Biochemist: The target is a glutaredoxin domain-containing protein from Bacillota: MQTRIADRKKFFKRKELHMKVVMYGTKACPDCVEAEEILKEKGIQYLYMEFSDNIGYLKRFLTLRDTNPIFDEVKENHWVGVPCFQFQDGSLSLDIDEVVKRAEEEA

The starting nanobody is: QLQLVESGGGLVQAGGSMRLSCAASGSIIVSRVGWHRQAPGKQRELVAAIVRDETDYDDSVKGRFTISRDNTKNTVYLQMNSLKVEDTAVYYCARSKSIDGQWVDYWGQGTQVTVSS

Predicted complex (target, then binder):
Amino acid sequence: MQTRIADRKKFFKRKELHMKVVMYGTKACPDCVEAEEILKEKGIQYLYMEFSDNIGYLKRFLTLRDTNPIFDEVKENHWVGVPCFQFQDGSLSLDIDEVVKRAEEEA
Amino acid sequence: QLQLVESGGGLVQAGGSMRLSCAASGSIIVSRVGWHRQAPGKQRELVAAIVRDETDYDDSVKGRFTISRDNTKNTVYLQMNSLKVEDTAVYYCARSKSIDGQWVDYWGQGTQVTVSS
Repeated sequence: MQTRIADRKKFFKRKELHMKVVMYGTKACPDCVEAEEILKEKGIQYLYMEFSDNIGYLKRFLTLRDTNPIFDEVKENHWVGVPCFQFQDGSLSLDIDEVVKRAEEEA
Repeated sequence: QLQLVESGGGLVQAGGSMRLSCAASGSIIVSRVGWHRQAPGKQRELVAAIVRDETDYDDSVKGRFTISRDNTKNTVYLQMNSLKVEDTAVYYCARSKSIDGQWVDYWGQGTQVTVSS
């Protein structure tokens, strides 16, 4: 019992304590490639919902894009709107600088 | 949207020095920020740029100008030494973002630099 509980806490601690942001994007987008490299360089924990891995990730992104005014300029200019970052409080940003700033404030 | 405000311009004699500041209303830690200038009757040209820790300069200012960033103040500086009359221009700070492979520039309003002989 205790060993199994400790193993689960250790496993979740490794993944959840360091997860700062969910990133929606695709390797086909150079901006997404650069953003991932910045996240790695800065040691920011992230979950990458890479569209080519699972169509469900694209569907989740499209729901965000269709329901959030942060994408209004994106839609007017016929852009995709990636990379897109979602923080643990559910708020969104399309700006990697905001992700880095929040990570530094939490450190 | 991110706001940029330039300051530090003015009148300076040739051979002198001046430091321009570009204060950002938000984070520029990993942003591409550049200083541009526009002399009367000329097109706006890139003078210096900083991307993270990498800097680049136009050949006309190499060795005389230095771009730097203070992330705690969200400010980018342009230190201008050995100023020449041809450096006279309105200096603009710009943040460049790539969105879907398209560069989008966000500009400050500019600060006048006048170099007198």

With each chain numbered sequentially, where do they meet?

Structural biologist: Every structure and outcome here is predicted, with no binding measured. The site mixes acidic and hydrophobic patches. The binder's CDR1 loop sits against target helix residues I38, I96, D97 and V100, CDR2 reaches target E41, and CDR3 spans target D31, W79, V80 and D95.

Biochemist: Each round alters the current lead, initially this nanobody. What does V30→R + S98→R + G101→H do?

Structural biologist: V30 packs against the target helices; S98 and G101 hydrogen-bond to target D31. The variant ranks worse, with no reliable pose. Arginine may suit that largely hydrophobic helix patch poorly.

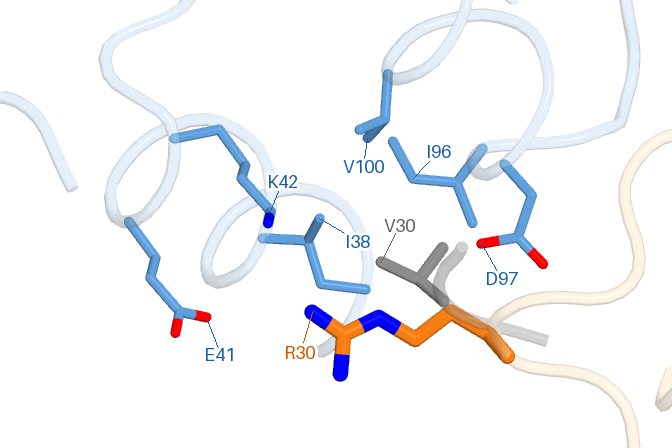
V30→R beside target I38, I96 and V100, with the old side chain gray, the new orange and the target blue. Throughout, dashed lines are the polar contacts of just the one model drawn; the text goes by what most predictions agree on, which may be fewer bonds.

Biochemist: And R32→D + K97→E + V104→A?

Structural biologist: R32 pairs with target E34, K97 grazes target L94 and D95, and V104 rests on target W79. Predicted affinity falls, and placement is uncertain. The added acids plausibly repel this acidic surface.

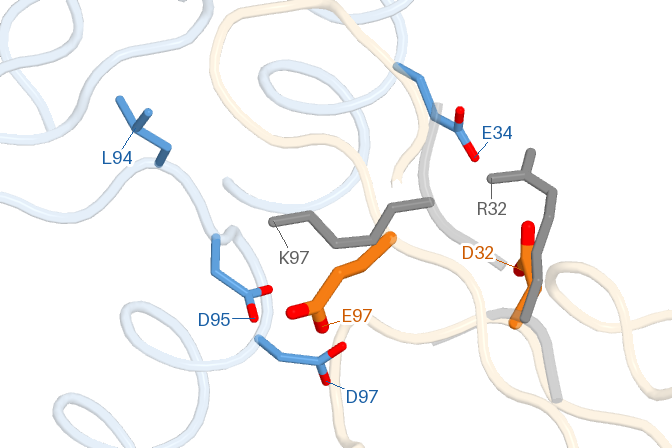
R32→D + K97→E overlaid on the earlier pose, near target E34 and D95.

Biochemist: What about I29→E + V30→D + D100→S?

Structural biologist: I29 and V30 hold target D97 through their backbones; binder D100 contacts target D31, W79 and V80. The modelled interface deteriorates, leaving no dependable pose, perhaps because two carboxylates crowd target D97.

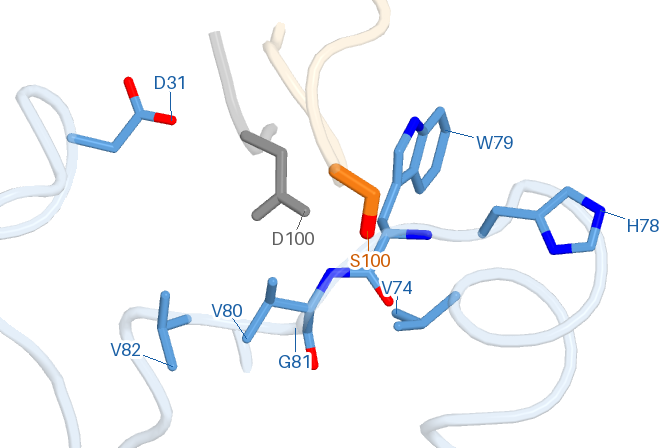
D100→S overlaid on the earlier pose, near target D31, W79 and V80.

Biochemist: How does I29→W + S31→N + I99→V fare?

Structural biologist: I29 and S31 hydrogen-bond to target D97, and I99 leans on target W79. The combination is computed to be unfavorable. Its contacts are uncertain, but larger CDR1 residues may fit badly.

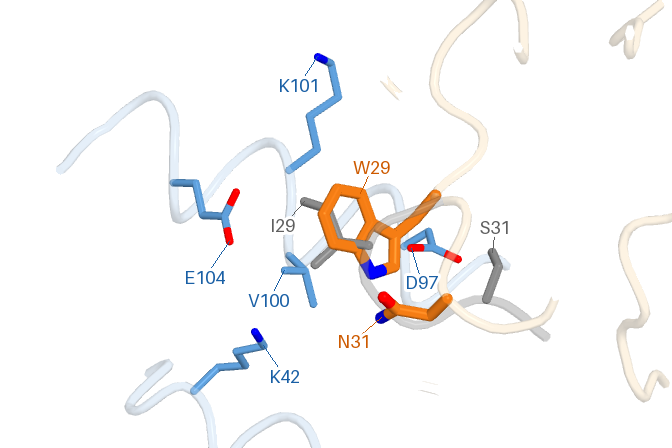
I29→W + S31→N overlaid on the earlier pose, near target D97 and V100.

Biochemist: And R95→E + K97→G + G101→F?

Structural biologist: R95 forms salt bridges with target D95 and D97, K97 lies alongside, and G101 bonds to target D31. Predicted affinity decreases, without a trustworthy pose. Reversing R95's charge probably turns attraction into repulsion.

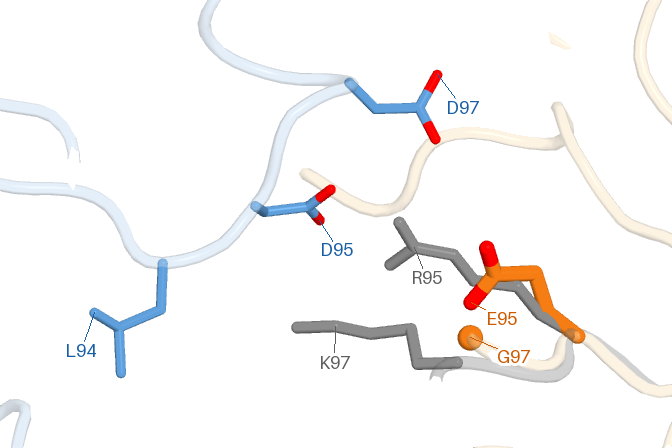
R95→E + K97→G overlaid on the earlier pose, near target D95 and D97.

Biochemist: What of I28→M + R32→Y + Q102→Y?

Structural biologist: I28 brushes target D97, R32 pairs with target E34, and Q102 skims target W79. This ranks worse and cannot be placed reliably. Losing the salt bridge may contribute.

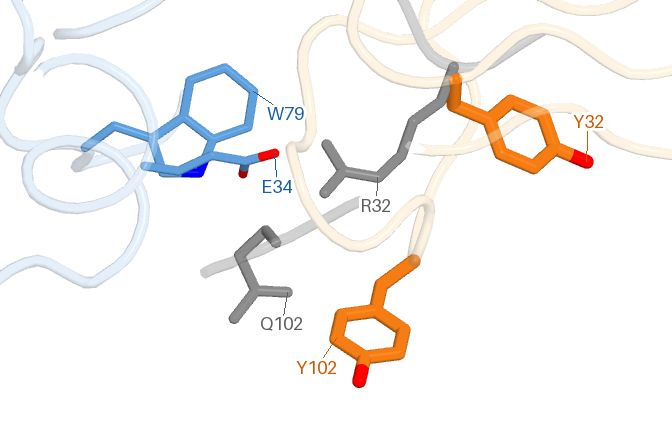
Q102→Y + R32→Y overlaid on the earlier pose, near target W79 and E34.

Biochemist: And V30→K + S31→H + D100→F?

Structural biologist: V30 and S31 grip target D97, while binder D100 bonds to target V80's backbone. Predicted affinity falls, so the start remains the current lead. No clear pose emerges, but phenylalanine cannot supply aspartate's side-chain hydrogen bonds.

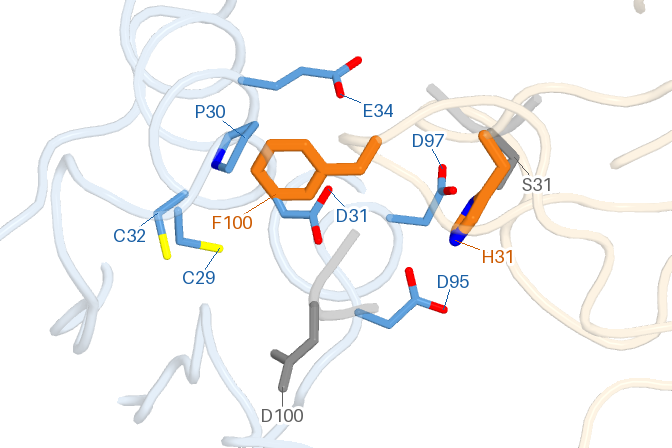
D100→F + S31→H overlaid on the earlier pose, near target D31 and D97.

Biochemist: What about V30→Y + Q102→N + V104→L?

Structural biologist: V30 occupies the helix patch; Q102 grazes target W79 and V104 packs against it. The modelled interface improves, making this the current lead. Y30 covers target I38, D97 and V100, L104 stays on W79, and N102 packs against and hydrogen-bonds to that ring. These contacts may outweigh packing lost by binder I29, I99 and D100.

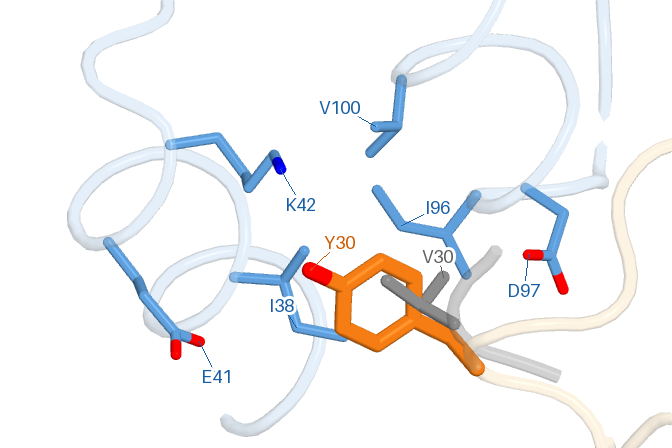
V30→Y beside target I38, D97 and V100.

Biochemist: And K97→L + W103→Y?

Structural biologist: K97 now rests on target D95, and W103 hardly reaches target W79. Predicted affinity rises, and both changes carry forward. Their contacts stay similar, while binder Y30 gains target I96, so the benefit may be indirect.

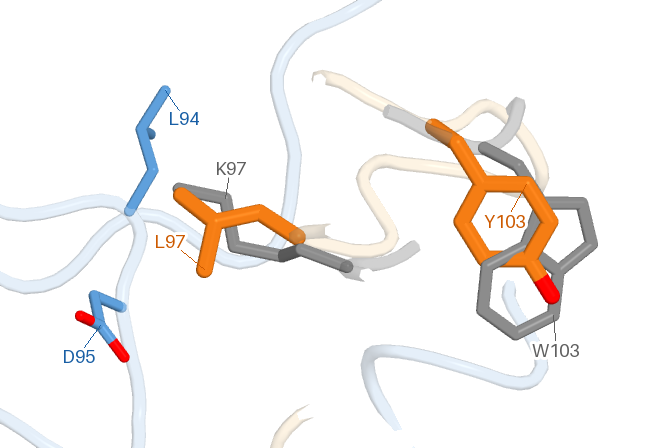
K97→L + W103→Y with target L94 and D95.

Biochemist: How about N102→Q + Y103→W + L104→P?

Structural biologist: N102 bonds to target W79, Y103 brushes it, and L104 packs against target E73 and W79. This ranks far worse. W103 gains packing on target V74 and W79, but Q102 disengages and P104 only grazes E73. Proline may distort CDR3, where R95 and S98 also lose polar contacts.

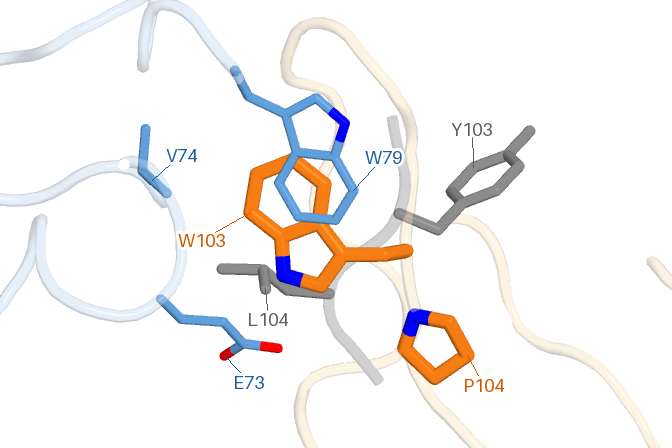
Y103→W + L104→P near target E73, V74 and W79.

Biochemist: And I28→V + Y30→L?

Structural biologist: I28 skims target D97, and Y30 covers the helix patch. Predicted affinity falls sharply. Both replacements keep the same partners, yet binder R95 loses its bridge to target D97, and N102 its bond to target W79. The ring may help seat the whole binder.

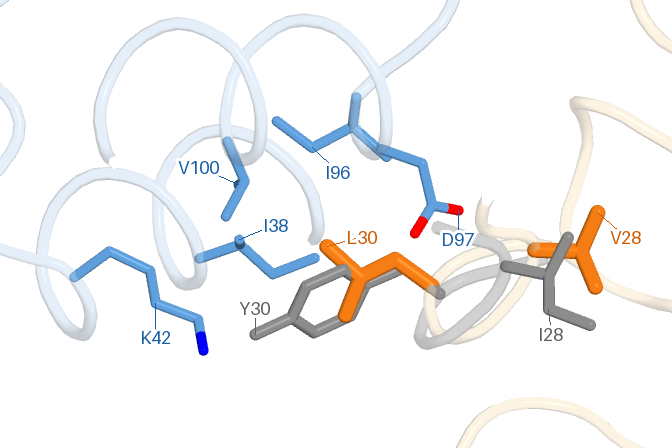
Y30→L + I28→V near target I38, I96 and D97.

Biochemist: What does I29→E + E54→R + D105→Y do?

Structural biologist: I29's backbone bonds to target D97; the others lack steady contacts. Predicted affinity is about unchanged, and the current lead stays. The backbone bond survives and R54 pairs with target E34, but binder Y30 loses target I96, possibly offsetting that.

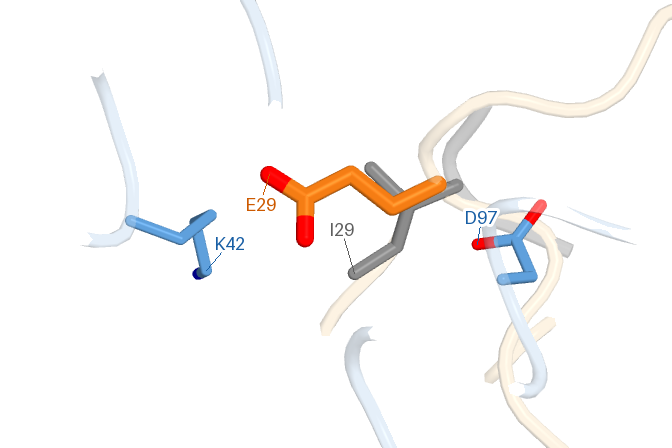
I29→E near target K42 and D97.

Biochemist: And L97→Y + D100→E + Y103→R?

Structural biologist: L97 touches target D95, Y103 grazes target W79, and D100 now hydrogen-bonds to the backbone of target V80, G81 and V82. The modelled interface deteriorates greatly, with no credible pose. Glutamate may be too long for that network.

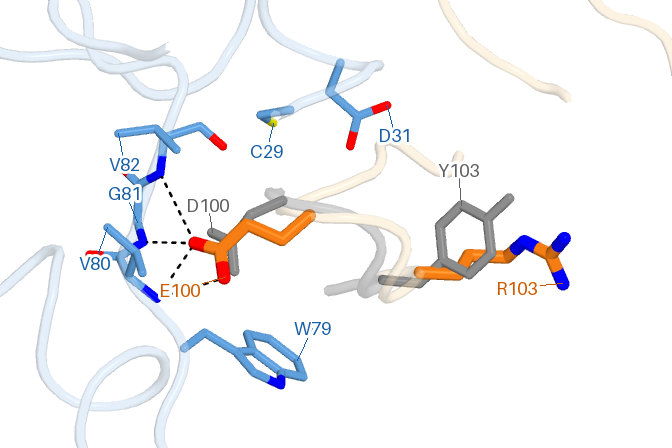
D100→E + Y103→R near target W79, V80, G81 and V82.

Biochemist: What about E54→R + S96→A + D105→Y?

Structural biologist: None of the three steadily touches the target. Predicted affinity increases, and this becomes the current lead. The replacements make no steady contact either, though binder L97 gains target L94. The contacts leave the gain largely unexplained.

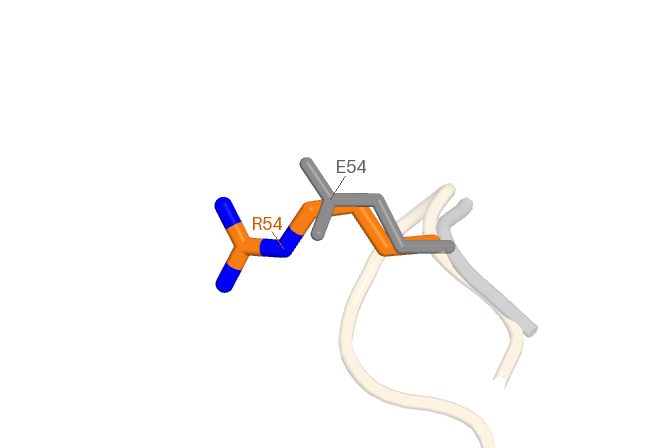
E54→R, with no target residue close enough to draw.

Biochemist: And Y30→V + N102→Q + L104→V?

Structural biologist: Y30 covers the helix patch, N102 bonds to target W79, and L104 contacts target E73 and W79. This reversal is computed to be strongly unfavorable. V30 keeps tyrosine's partners, but the W79 hydrogen bond and E73 packing vanish, which probably contributes.

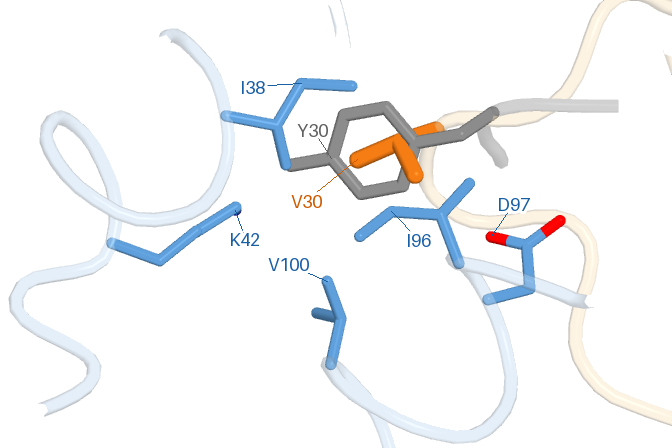
Y30→V beside target I38, I96 and V100.

Biochemist: How does S27→K + Y30→I + N102→Y fare?

Structural biologist: S27 bonds to target D97, Y30 spans the helix patch, and N102 bonds to target W79. It ranks worse. K27 trades D97 for a salt bridge with target E104, I30 misses target V100, and Y102 only packs. The new bridge apparently cannot compensate.

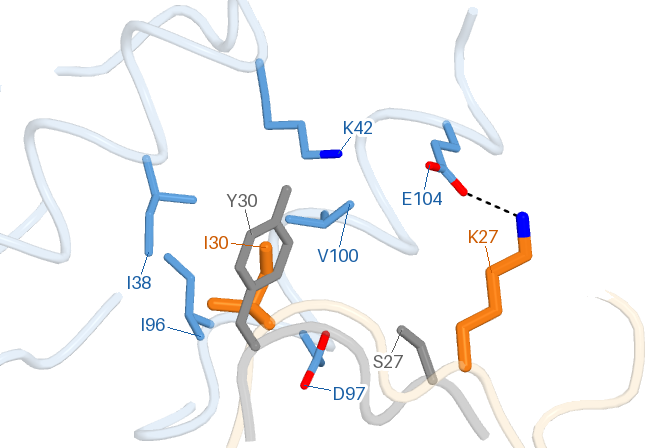
Y30→I + S27→K near target D97, V100 and E104.

Biochemist: And L97→K + N102→E?

Structural biologist: L97 lies against target L94 and D95, and N102 bonds to target W79. Predicted affinity decreases steeply. K97 keeps only D95, and E102 packs without the hydrogen bond. Either loss could matter.

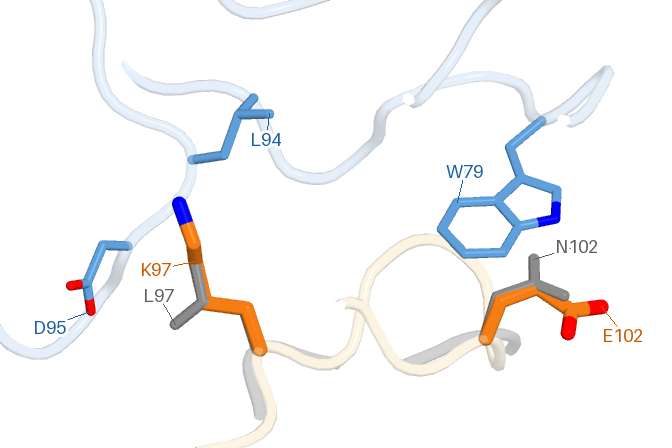
L97→K + N102→E near target W79, L94 and D95.

Biochemist: What about R95→Y + L97→R?

Structural biologist: R95 bridges target D95 and D97; L97 contacts target L94 and D95. The modelled interface deteriorates. Y95 hydrogen-bonds to D95, while R97 touches L94 without forming a salt bridge, suggesting that the charge's position matters.

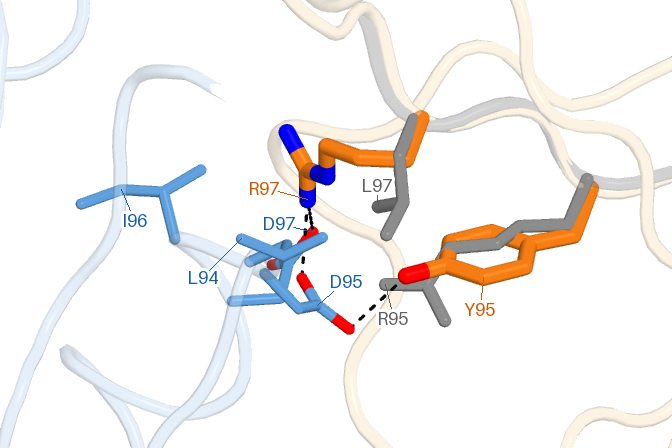
L97→R + R95→Y near target L94, D95 and D97.

Biochemist: Which design is best overall?

Structural biologist: The one carrying V30→Y + E54→R + S96→A + K97→L + Q102→N + W103→Y + V104→L + D105→Y. It ranks far better than the start, with a confidently predicted interface: QLQLVESGGGLVQAGGSMRLSCAASGSIIYSRVGWHRQAPGKQRELVAAIVRDRTDYDDSVKGRFTISRDNTKNTVYLQMNSLKVEDTAVYYCARALSIDGNYLYYWGQGTQVTVSS

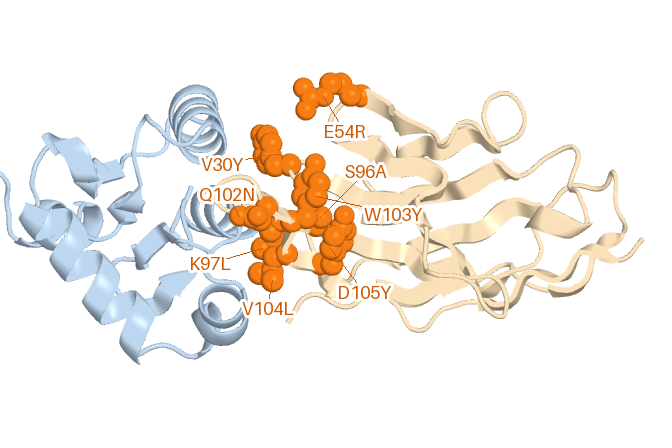
The final complex, with the target pale blue, the binder pale orange and changed side chains as orange spheres.

Biochemist: So what does this target want?

Structural biologist: The predictions favor surrounding target D97 with hydrogen bonds from binder S27, S31 and the CDR1 backbone. They favor arginine at binder 95 against target D95 and D97, and retain binder R52 against target E41. For packing, they prefer tyrosine at binder 30 on the helix patch, leucine at 97 by target L94, and leucine at 104 by target E73 and W79. Short polar residues suit the rest of CDR3's contacts: S98 for target D31, D100 for the target's V80–V82 backbone, and N102 for target W79.

They disfavor charge at binder 30, replacing R95, longer side chains at 100 or 102, and proline at 104. Because the changes come in groups, each single-position preference remains an inference.